# Variants of a minibinder against a transcriptional regulator

The target is a transcriptional regulator: MPEAPPPAPTGDELLKVLSALGNPHRMRIVAALMESRNYVSALARLIGMGRPLLHMHLQRLEAAGLVAGTLEVAEDGKTVKYFDVTPFFYELTPRVVAQAAATITDTTETDRTAGRSAKEEAK

The starting binder is: MSERVKKFIERLKKEGKKKGLSVDRIVVEFIYDDNAYAVQFPLNNEDDPEKVVVVYLYKDGTVEVYNGFIEKFKEYKSEEEMIKDFFN

The predicted pose of the binder on its target:
């Protein structure tokens, strides 16, 4: 029995994903993890990136749900955190983007033309 | 969490306050394969995820920093050296 398809992403979710992937370093990190899951120091050596910067990029990818870190205990009892890509899938079409845009909650722009009480006047 | 990290965080908050900078949302993670603590924080509760400072405190005493506010990477021999440079 095929399961129902996952719901379309919200605009906030899609923005987070596109922001996370909209960086060449993060795209290269995903590509490297597609080859093999890895931990920070090895991945840093592989890519030629400083560890704190890689850490920041991995957190951006993780927050967007594109990679996941898992603590594992090696055969010698040592704990290692491995990062791996998630099985993410996003189809980008004008329709998907338009539908996602309707759900965006970003209100950082100031509305100068209409007074700002509409969100709190619903009572 | 090690005493070294607790002391470093205390110094970050104290020195930040002297400069009018809020260092309130500190995240600490131990990086097992590097034997290092990653200490990450925004300044002034900045919400932009690219505007964070990430500090690696290595067991040998050395420190690596990525400052996402100015997009600079720096290395130091100690957290005291880092704090002096970072807040000046």
């Amino acid at each position: 029995m095929p399961e129902a398809p996952p719901p379309a992403p919200t605009g906030d979710e899609l923005l987070k994903v596109l922001s996370a992937l909209g960086n060449p370093h993060r795209m290269r990190i995903v590509a490297a993890l597609m080859e093999s899951r890895n931990y920070v120091s090895a991945l840093a050596r592989l890519i030629g990136m400083g560890r704190p910067l890689l850490h920041m990029h991995l957190q951006r990818l993780e927050a967007a749900g594109l990679v996941a870190g898992t603590l594992e205990v090696a055969e010698d009892g040592k704990t290692v955190k491995y990062f791996d890509v998630t099985p993410f899938f996003y189809e980008l079409t004008p329709r998907v983007v338009a539908q996602a845009a309707a759900t965006i909650t970003d209100t950082t722009e100031t509305d100068r033309t209409a007074g700002r009480s509409a969100k709190e006047e619903a009572k | 969490m090690s005493e070294r990290v607790k002391k470093f965080i205390e110094r970050l908050k104290k020195e930040g306050k002297k400069k009018g900078l809020s260092v309130d949302r500190i995240v600490v993670e131990f990086i097992y394969d590097d034997n290092a603590y990653a200490v990450q924080f925004p300044l002034n509760n900045e919400d932009d995820p690219e505007k964070v400072v990430v500090v690696y405190l290595y067991k040998d005493g050395t420190v690596e920093v990525y400052n996402g506010f100015i997009e600079k990477f720096k290395e130091y021999k100690s957290e005291e050296e880092m704090i002096k440079d970072f807040f000046n």

Every structure and binding verdict here is a prediction drawn from a modeled interface, not a measurement.

## p.Asp34Tyr

Modeling suggests that p.Asp34Tyr costs the binder affinity relative to the starting design, which remains the reference. The binder's loop residue Asp34 rests against target Ser41 and forms a salt bridge with target Arg51. The variant cannot be placed reliably, but I suspect that a bulky, neutral ring is a poor substitute for that charge.

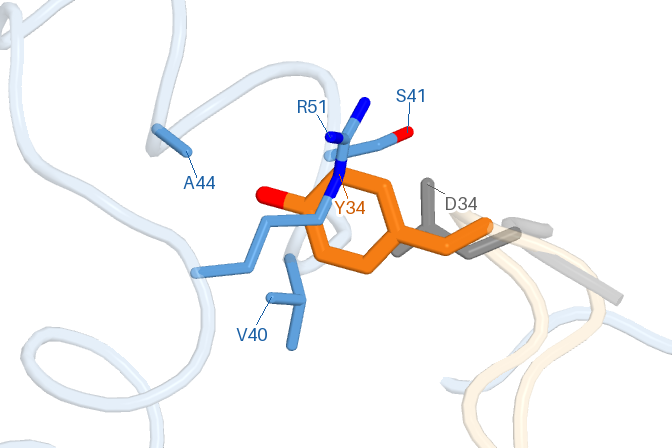
Binder p.Asp34Tyr overlaid on the reference pose, with the old side chain gray, the new one orange, and target residues including Ser41 and Arg51 blue. Dashes in these pictures mark polar contacts in a single prediction; only those that persist from model to model count as bonds in the text.

## p.Asp33Leu and p.Phe73Arg

With p.Asp33Leu and p.Phe73Arg, the modeled complex seems more loosely bound. In the reference, the binder's loop residue Asp33 touches target Tyr39 and hydrogen-bonds to target Ser41, while Phe73, on binder strand 5, covers target Pro52. The variant has no dependable pose. Losing either the hydrogen bonds or the nonpolar contact could be responsible.

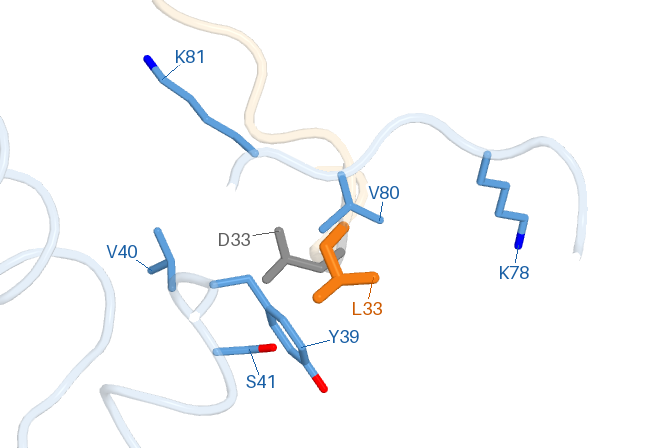
Binder p.Asp33Leu near target Tyr39, Ser41 and Val80.

## p.Glu50Asp

The way I see it, p.Glu50Asp is a predicted gain for binding. The binder's loop glutamate pairs with target Arg26 and Arg60. Aspartate keeps the Arg26 bridge, hydrogen-bonds to target Asn23 and touches target Met56. Arg60 now hydrogen-bonds to binder Gln40 and the backbone of binder Pro49, although binder Tyr66 leaves target Pro52. An acid one methylene shorter may let the loop sit more snugly. This variant becomes the reference.

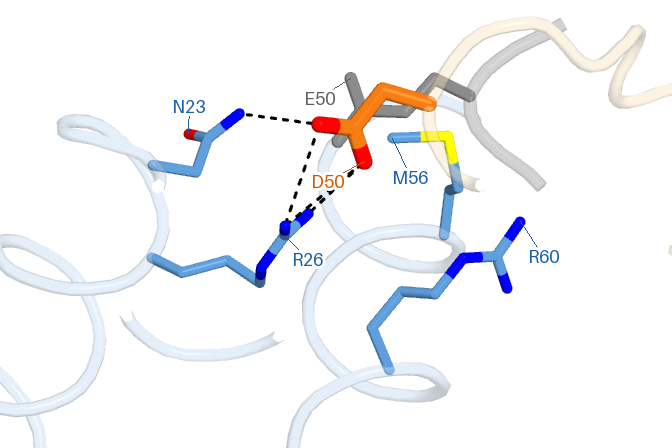
Binder p.Glu50Asp among target Asn23, Arg26, Met56 and Arg60.

## p.Tyr32Ala

Modeling suggests that, upon p.Tyr32Ala, the binder loses affinity. Its loop tyrosine lies against Leu71 and Thr79 on the target's strands, whereas alanine makes no lasting contact. A methyl group is probably too small to reach that surface.

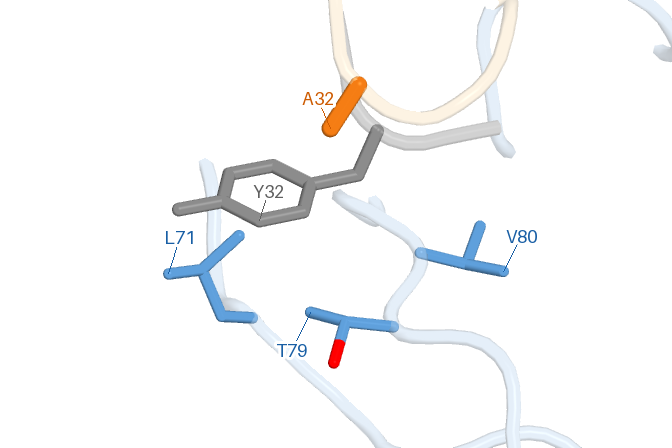
Binder p.Tyr32Ala opposite target Leu71, Thr79 and Val80.

## p.Asp33Ile

With p.Asp33Ile, the predicted complex seems much more loosely bound. Binder Asp33 sits against target Tyr39 and Val80 and hydrogen-bonds to the backbone of target Ser41. The variant's placement is uncertain, but an isoleucine side chain, like leucine earlier, cannot make that bond, so I infer that this site needs a polar acceptor.

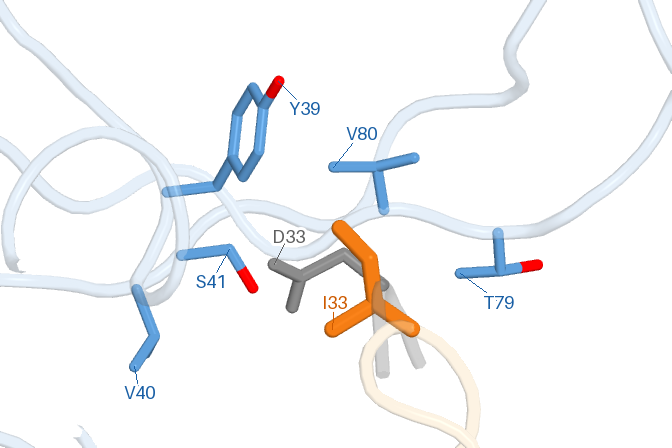
Binder p.Asp33Ile beside target Tyr39, Ser41 and Val80.

## p.Tyr32Ser and p.Glu64Asp

I read p.Tyr32Ser with p.Glu64Asp as a predicted loss for binding. Serine gives up the ring's contacts with target Leu71 and Thr79, and the shorter acid on binder strand 4 only grazes target Pro52. Binder Asp34 gains a hydrogen bond to target His55 as binder Glu29 loses its own, and packing thins elsewhere. Either shortened side chain could contribute.

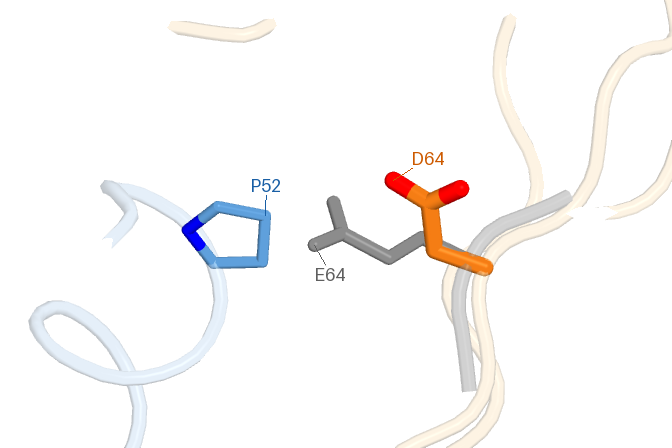
Binder p.Glu64Asp near target Pro52, with the reference binder overlaid on the variant's pose.

## p.Asp47Lys and p.Tyr56Phe

Modeling suggests that, upon p.Asp47Lys and p.Tyr56Phe, the binder gains affinity. In a binder loop, Asp47 has no stable partner, and lysine just brushes target Thr108. On strand 3, phenylalanine keeps the tyrosine's packing against target Arg51, Pro52 and His55, so the hydroxyl looks dispensable. Elsewhere, hydrogen bonds to target Asn23 and Arg60 disappear. The contacts do not explain the gain, and neither change can be credited alone. Both carry forward into the new reference.

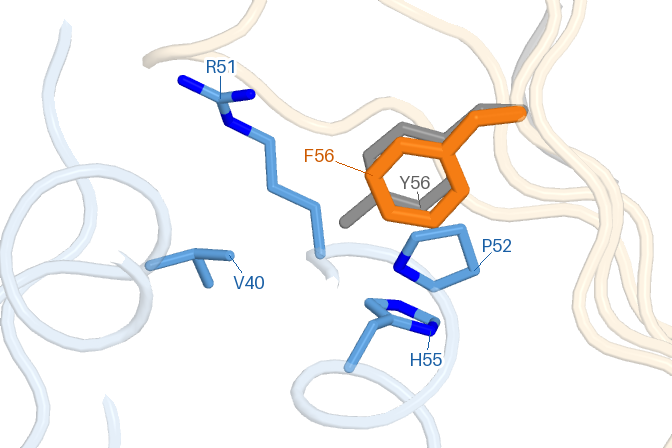
Binder p.Tyr56Phe against target Arg51, Pro52 and His55.

## p.Asp34His and p.Gln40Leu

With p.Asp34His and p.Gln40Leu, the computed complex seems less tightly bound. Histidine hydrogen-bonds to target Ser41 and Arg51 but lacks the aspartate's salt bridge. On binder strand 2, leucine trades the glutamine's hydrogen bond to target Gln59 for packing against target His55. The new contacts apparently fail to compensate, though I cannot divide the cost between the changes.

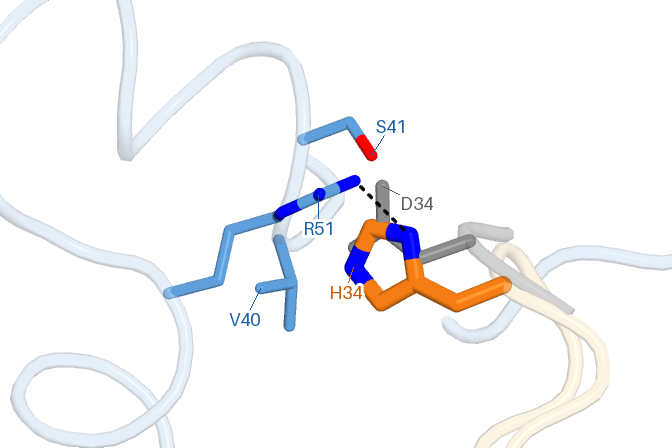
Binder p.Asp34His beside target Val40, Ser41 and Arg51.

## p.Ile31Leu

To my eye, p.Ile31Leu is a predicted loss for binding. On binder strand 1, leucine leans on target His55, which isoleucine only skims. However, binder Ala38 loses contact with that histidine, and binder Asp33 loses its bond to the backbone of target Ser41. Moving the side chain's branch point may improve one contact at its neighbors' expense.

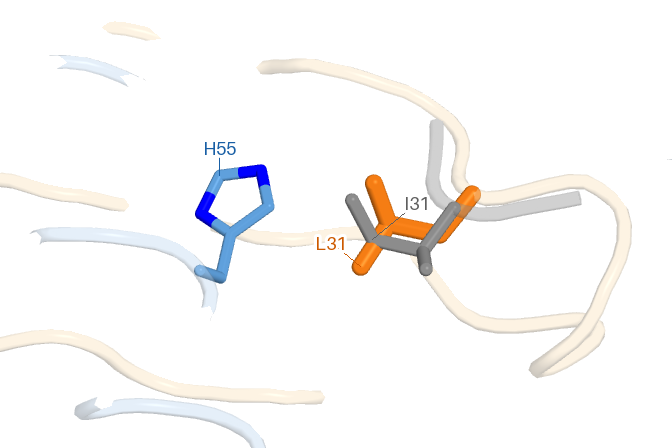
Binder p.Ile31Leu next to target His55.

## p.Asp50Tyr and p.Glu64Val

Modeling suggests a large drop in affinity upon p.Asp50Tyr and p.Glu64Val. In the current reference, binder Asp50 bridges target Arg26 and Arg60, and binder Glu64 lies against target Pro52. No trustworthy pose emerges for the variant. Removing an acid from between two arginines is a plausible cause, but the valine may also matter.

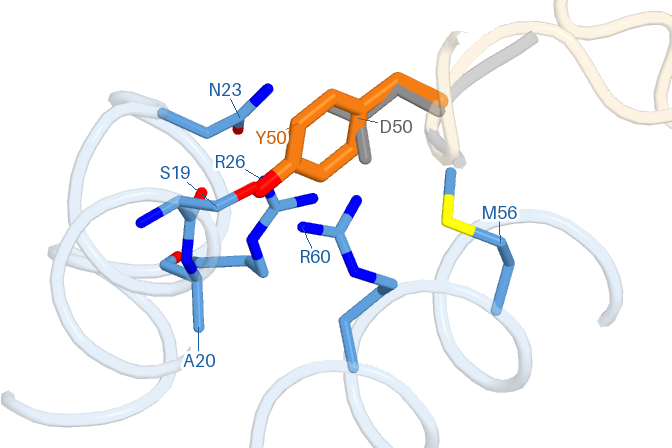
Binder p.Asp50Tyr overlaid on the reference pose, near target Asn23, Arg26, Met56 and Arg60.

## p.Asp34Glu

With p.Asp34Glu, the modeled complex seems about as tightly bound as before. Glutamate preserves the salt bridge to target Arg51 and adds contact with target Ser41. Set beside the tyrosine and histidine variants, this suggests that charge matters more here than exact length. The reference keeps Asp34.

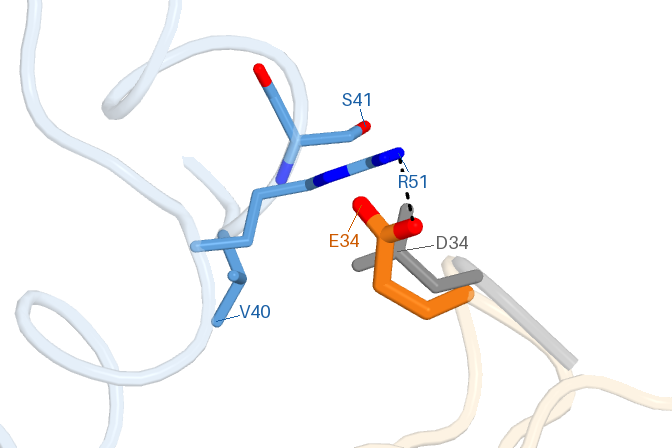
Binder p.Asp34Glu facing target Val40, Ser41 and Arg51.

## p.Glu29Asp

As I see it, p.Glu29Asp is a computed gain for binding. On binder strand 1, glutamate hydrogen-bonds to target Gln59 and pairs with target Lys81. Aspartate exchanges both for a hydrogen bond to target His55, while binder Phe73 shifts from target Pro52 to Gly50 and Leu53. That shift also occurs in variants that do not improve, so the shorter acid's fit to His55 seems the likelier explanation. This variant becomes the reference.

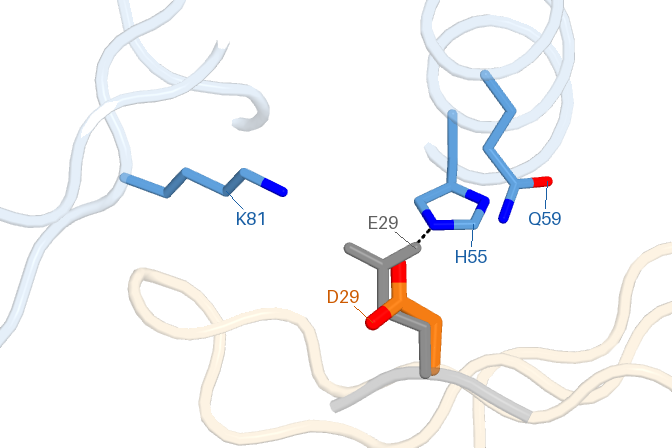
Binder p.Glu29Asp among target His55, Gln59 and Lys81.

## p.Asp29Leu

Modeling suggests that, upon p.Asp29Leu, the binder loses a great deal of affinity. The hydrogen bond to target His55 vanishes, and leucine rests against target Gln59 instead. Both acids find polar partners from this position, so a hydrocarbon probably suits the patch poorly.

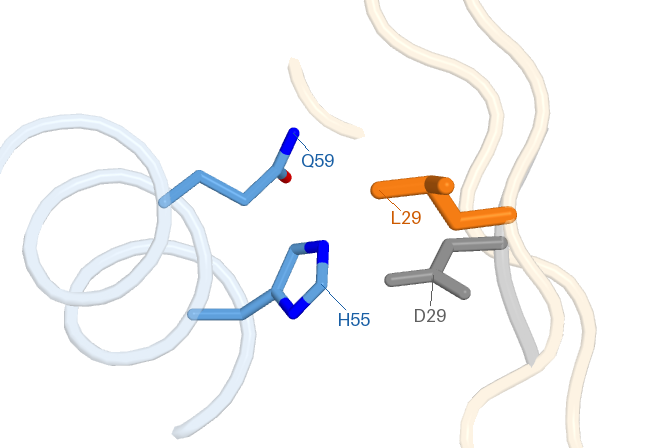
Binder p.Asp29Leu near target His55 and Gln59.

## p.Lys47Arg

With p.Lys47Arg, the predicted complex seems more loosely bound. Neither side chain holds a persistent target contact from this binder loop. Elsewhere, binder Asp29 gains packing against target His55, and hydrogen bonds to target Arg60 return. These contacts do not account for the loss.

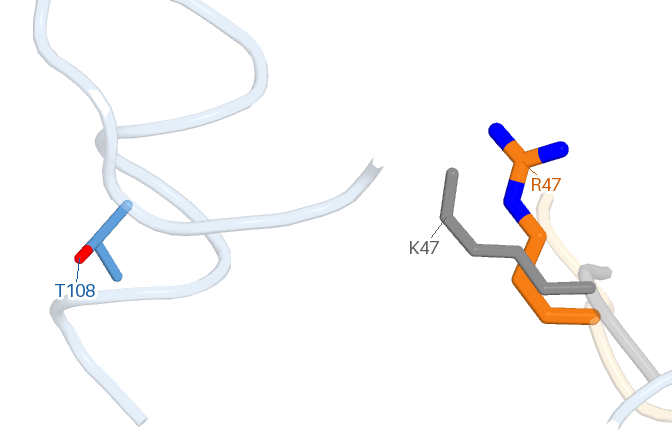
Binder p.Lys47Arg with target Thr108.

## p.Val27Pro and p.Phe56Asp

I take p.Val27Pro with p.Phe56Asp to be a predicted loss for binding. Binder Val27 scarcely reaches target Gln59, and proline has no regular partner. Binder Asp56 still touches target Pro52 but loses the ring's contacts with target Arg51 and His55. The reduced packing may be responsible, or proline, which lacks a backbone NH, may disturb strand 1.

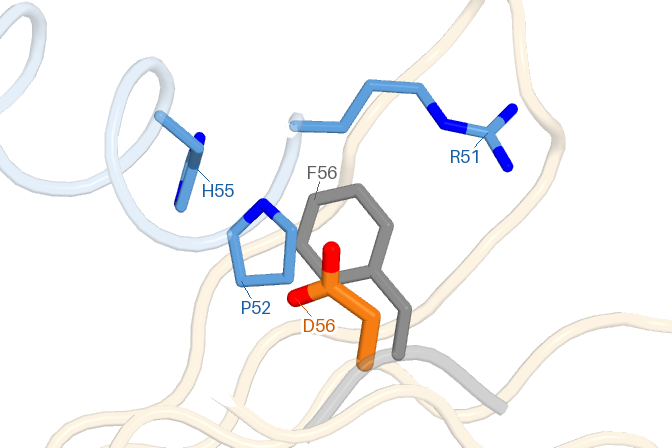
Binder p.Phe56Asp opposite target Arg51, Pro52 and His55.

## p.Tyr32Ser

Modeling suggests that p.Tyr32Ser on its own lowers affinity. Serine hydrogen-bonds to the backbone of target Thr79 but forfeits the packing against that residue and target Leu71. Next door, binder Asp33 gains contact with target Val80 and loses a bond to target Ser41. As with alanine, the missing ring seems the likely cause.

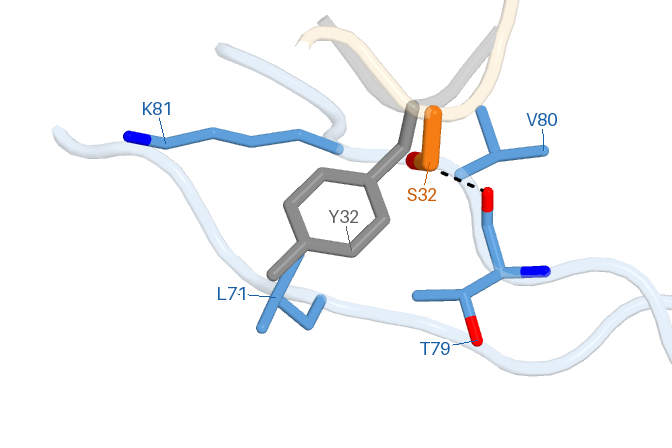
Binder p.Tyr32Ser near target Leu71 and Thr79.

## p.Val65Leu

With p.Val65Leu, the modeled complex seems about as tightly bound as the reference. Both side chains on binder strand 4 make only glancing contact with target Pro52, so the extra carbon probably has little to act on. The reference keeps Val65.

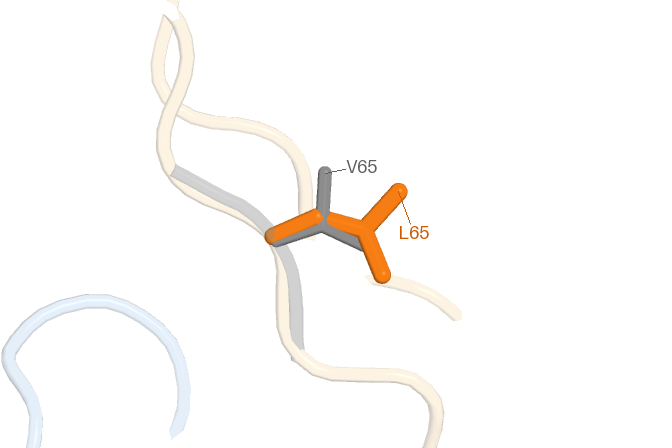
Binder p.Val65Leu, with no target residue close enough to draw.

## p.Tyr32Phe and p.Glu64Ile

The way I see it, p.Tyr32Phe with p.Glu64Ile is a large predicted loss for binding. In the reference, binder Tyr32 covers target Leu71 and Thr79, and binder Glu64 meets target Pro52. The variant yields no reliable pose, so the cause stays open. Every variant that alters Glu64 fares worse, but each also carries another change.

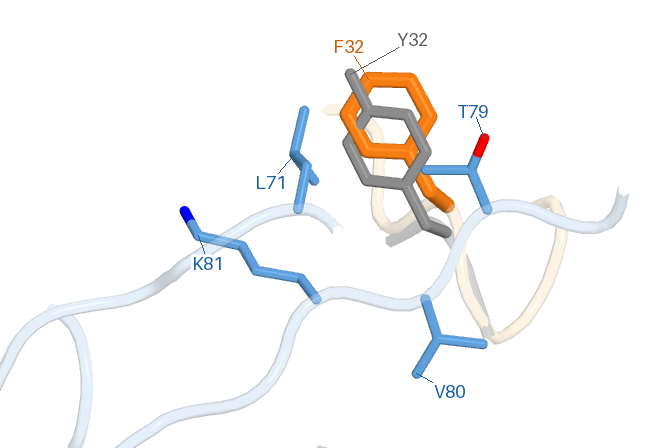
Binder p.Tyr32Phe overlaid on the reference pose, near target Leu71 and Thr79.

## p.Glu29Asp, p.Asp47Lys, p.Glu50Asp and p.Tyr56Phe together

The best design carries these four changes. It has a confidently modeled interface and is predicted to bind far better than the start.

Its sequence is: MSERVKKFIERLKKEGKKKGLSVDRIVVDFIYDDNAYAVQFPLNNEKDPDKVVVVFLYKDGTVEVYNGFIEKFKEYKSEEEMIKDFFN

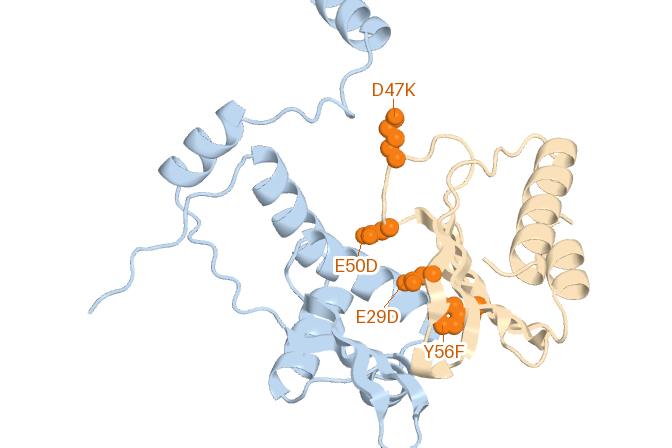
The whole final complex, with the target pale blue, the binder pale orange and the side chains that differ from the start as orange spheres.

The predictions favor acids facing this target's basic and polar groups. Aspartate is preferred over glutamate at binder position 50, between target Arg26 and Arg60, and at position 29, beside target His55. Binder Asp33 supplies hydrogen bonds to target Ser41, and either acid serves at position 34 against target Arg51.

They also favor aromatic packing, with binder Tyr32 on target Leu71 and Thr79, and binder Phe56 across target Arg51, Pro52 and His55. Isoleucine is preferred over leucine at binder position 31, and lysine over arginine at 47, the latter for no evident reason. Binder Gln40, Glu64 and Phe73 look worth keeping, although none is changed alone.

The models argue against putting hydrophobic side chains in place of the interface acids, shrinking the rings, or taking an added contact as a gain without checking what its neighbors lose.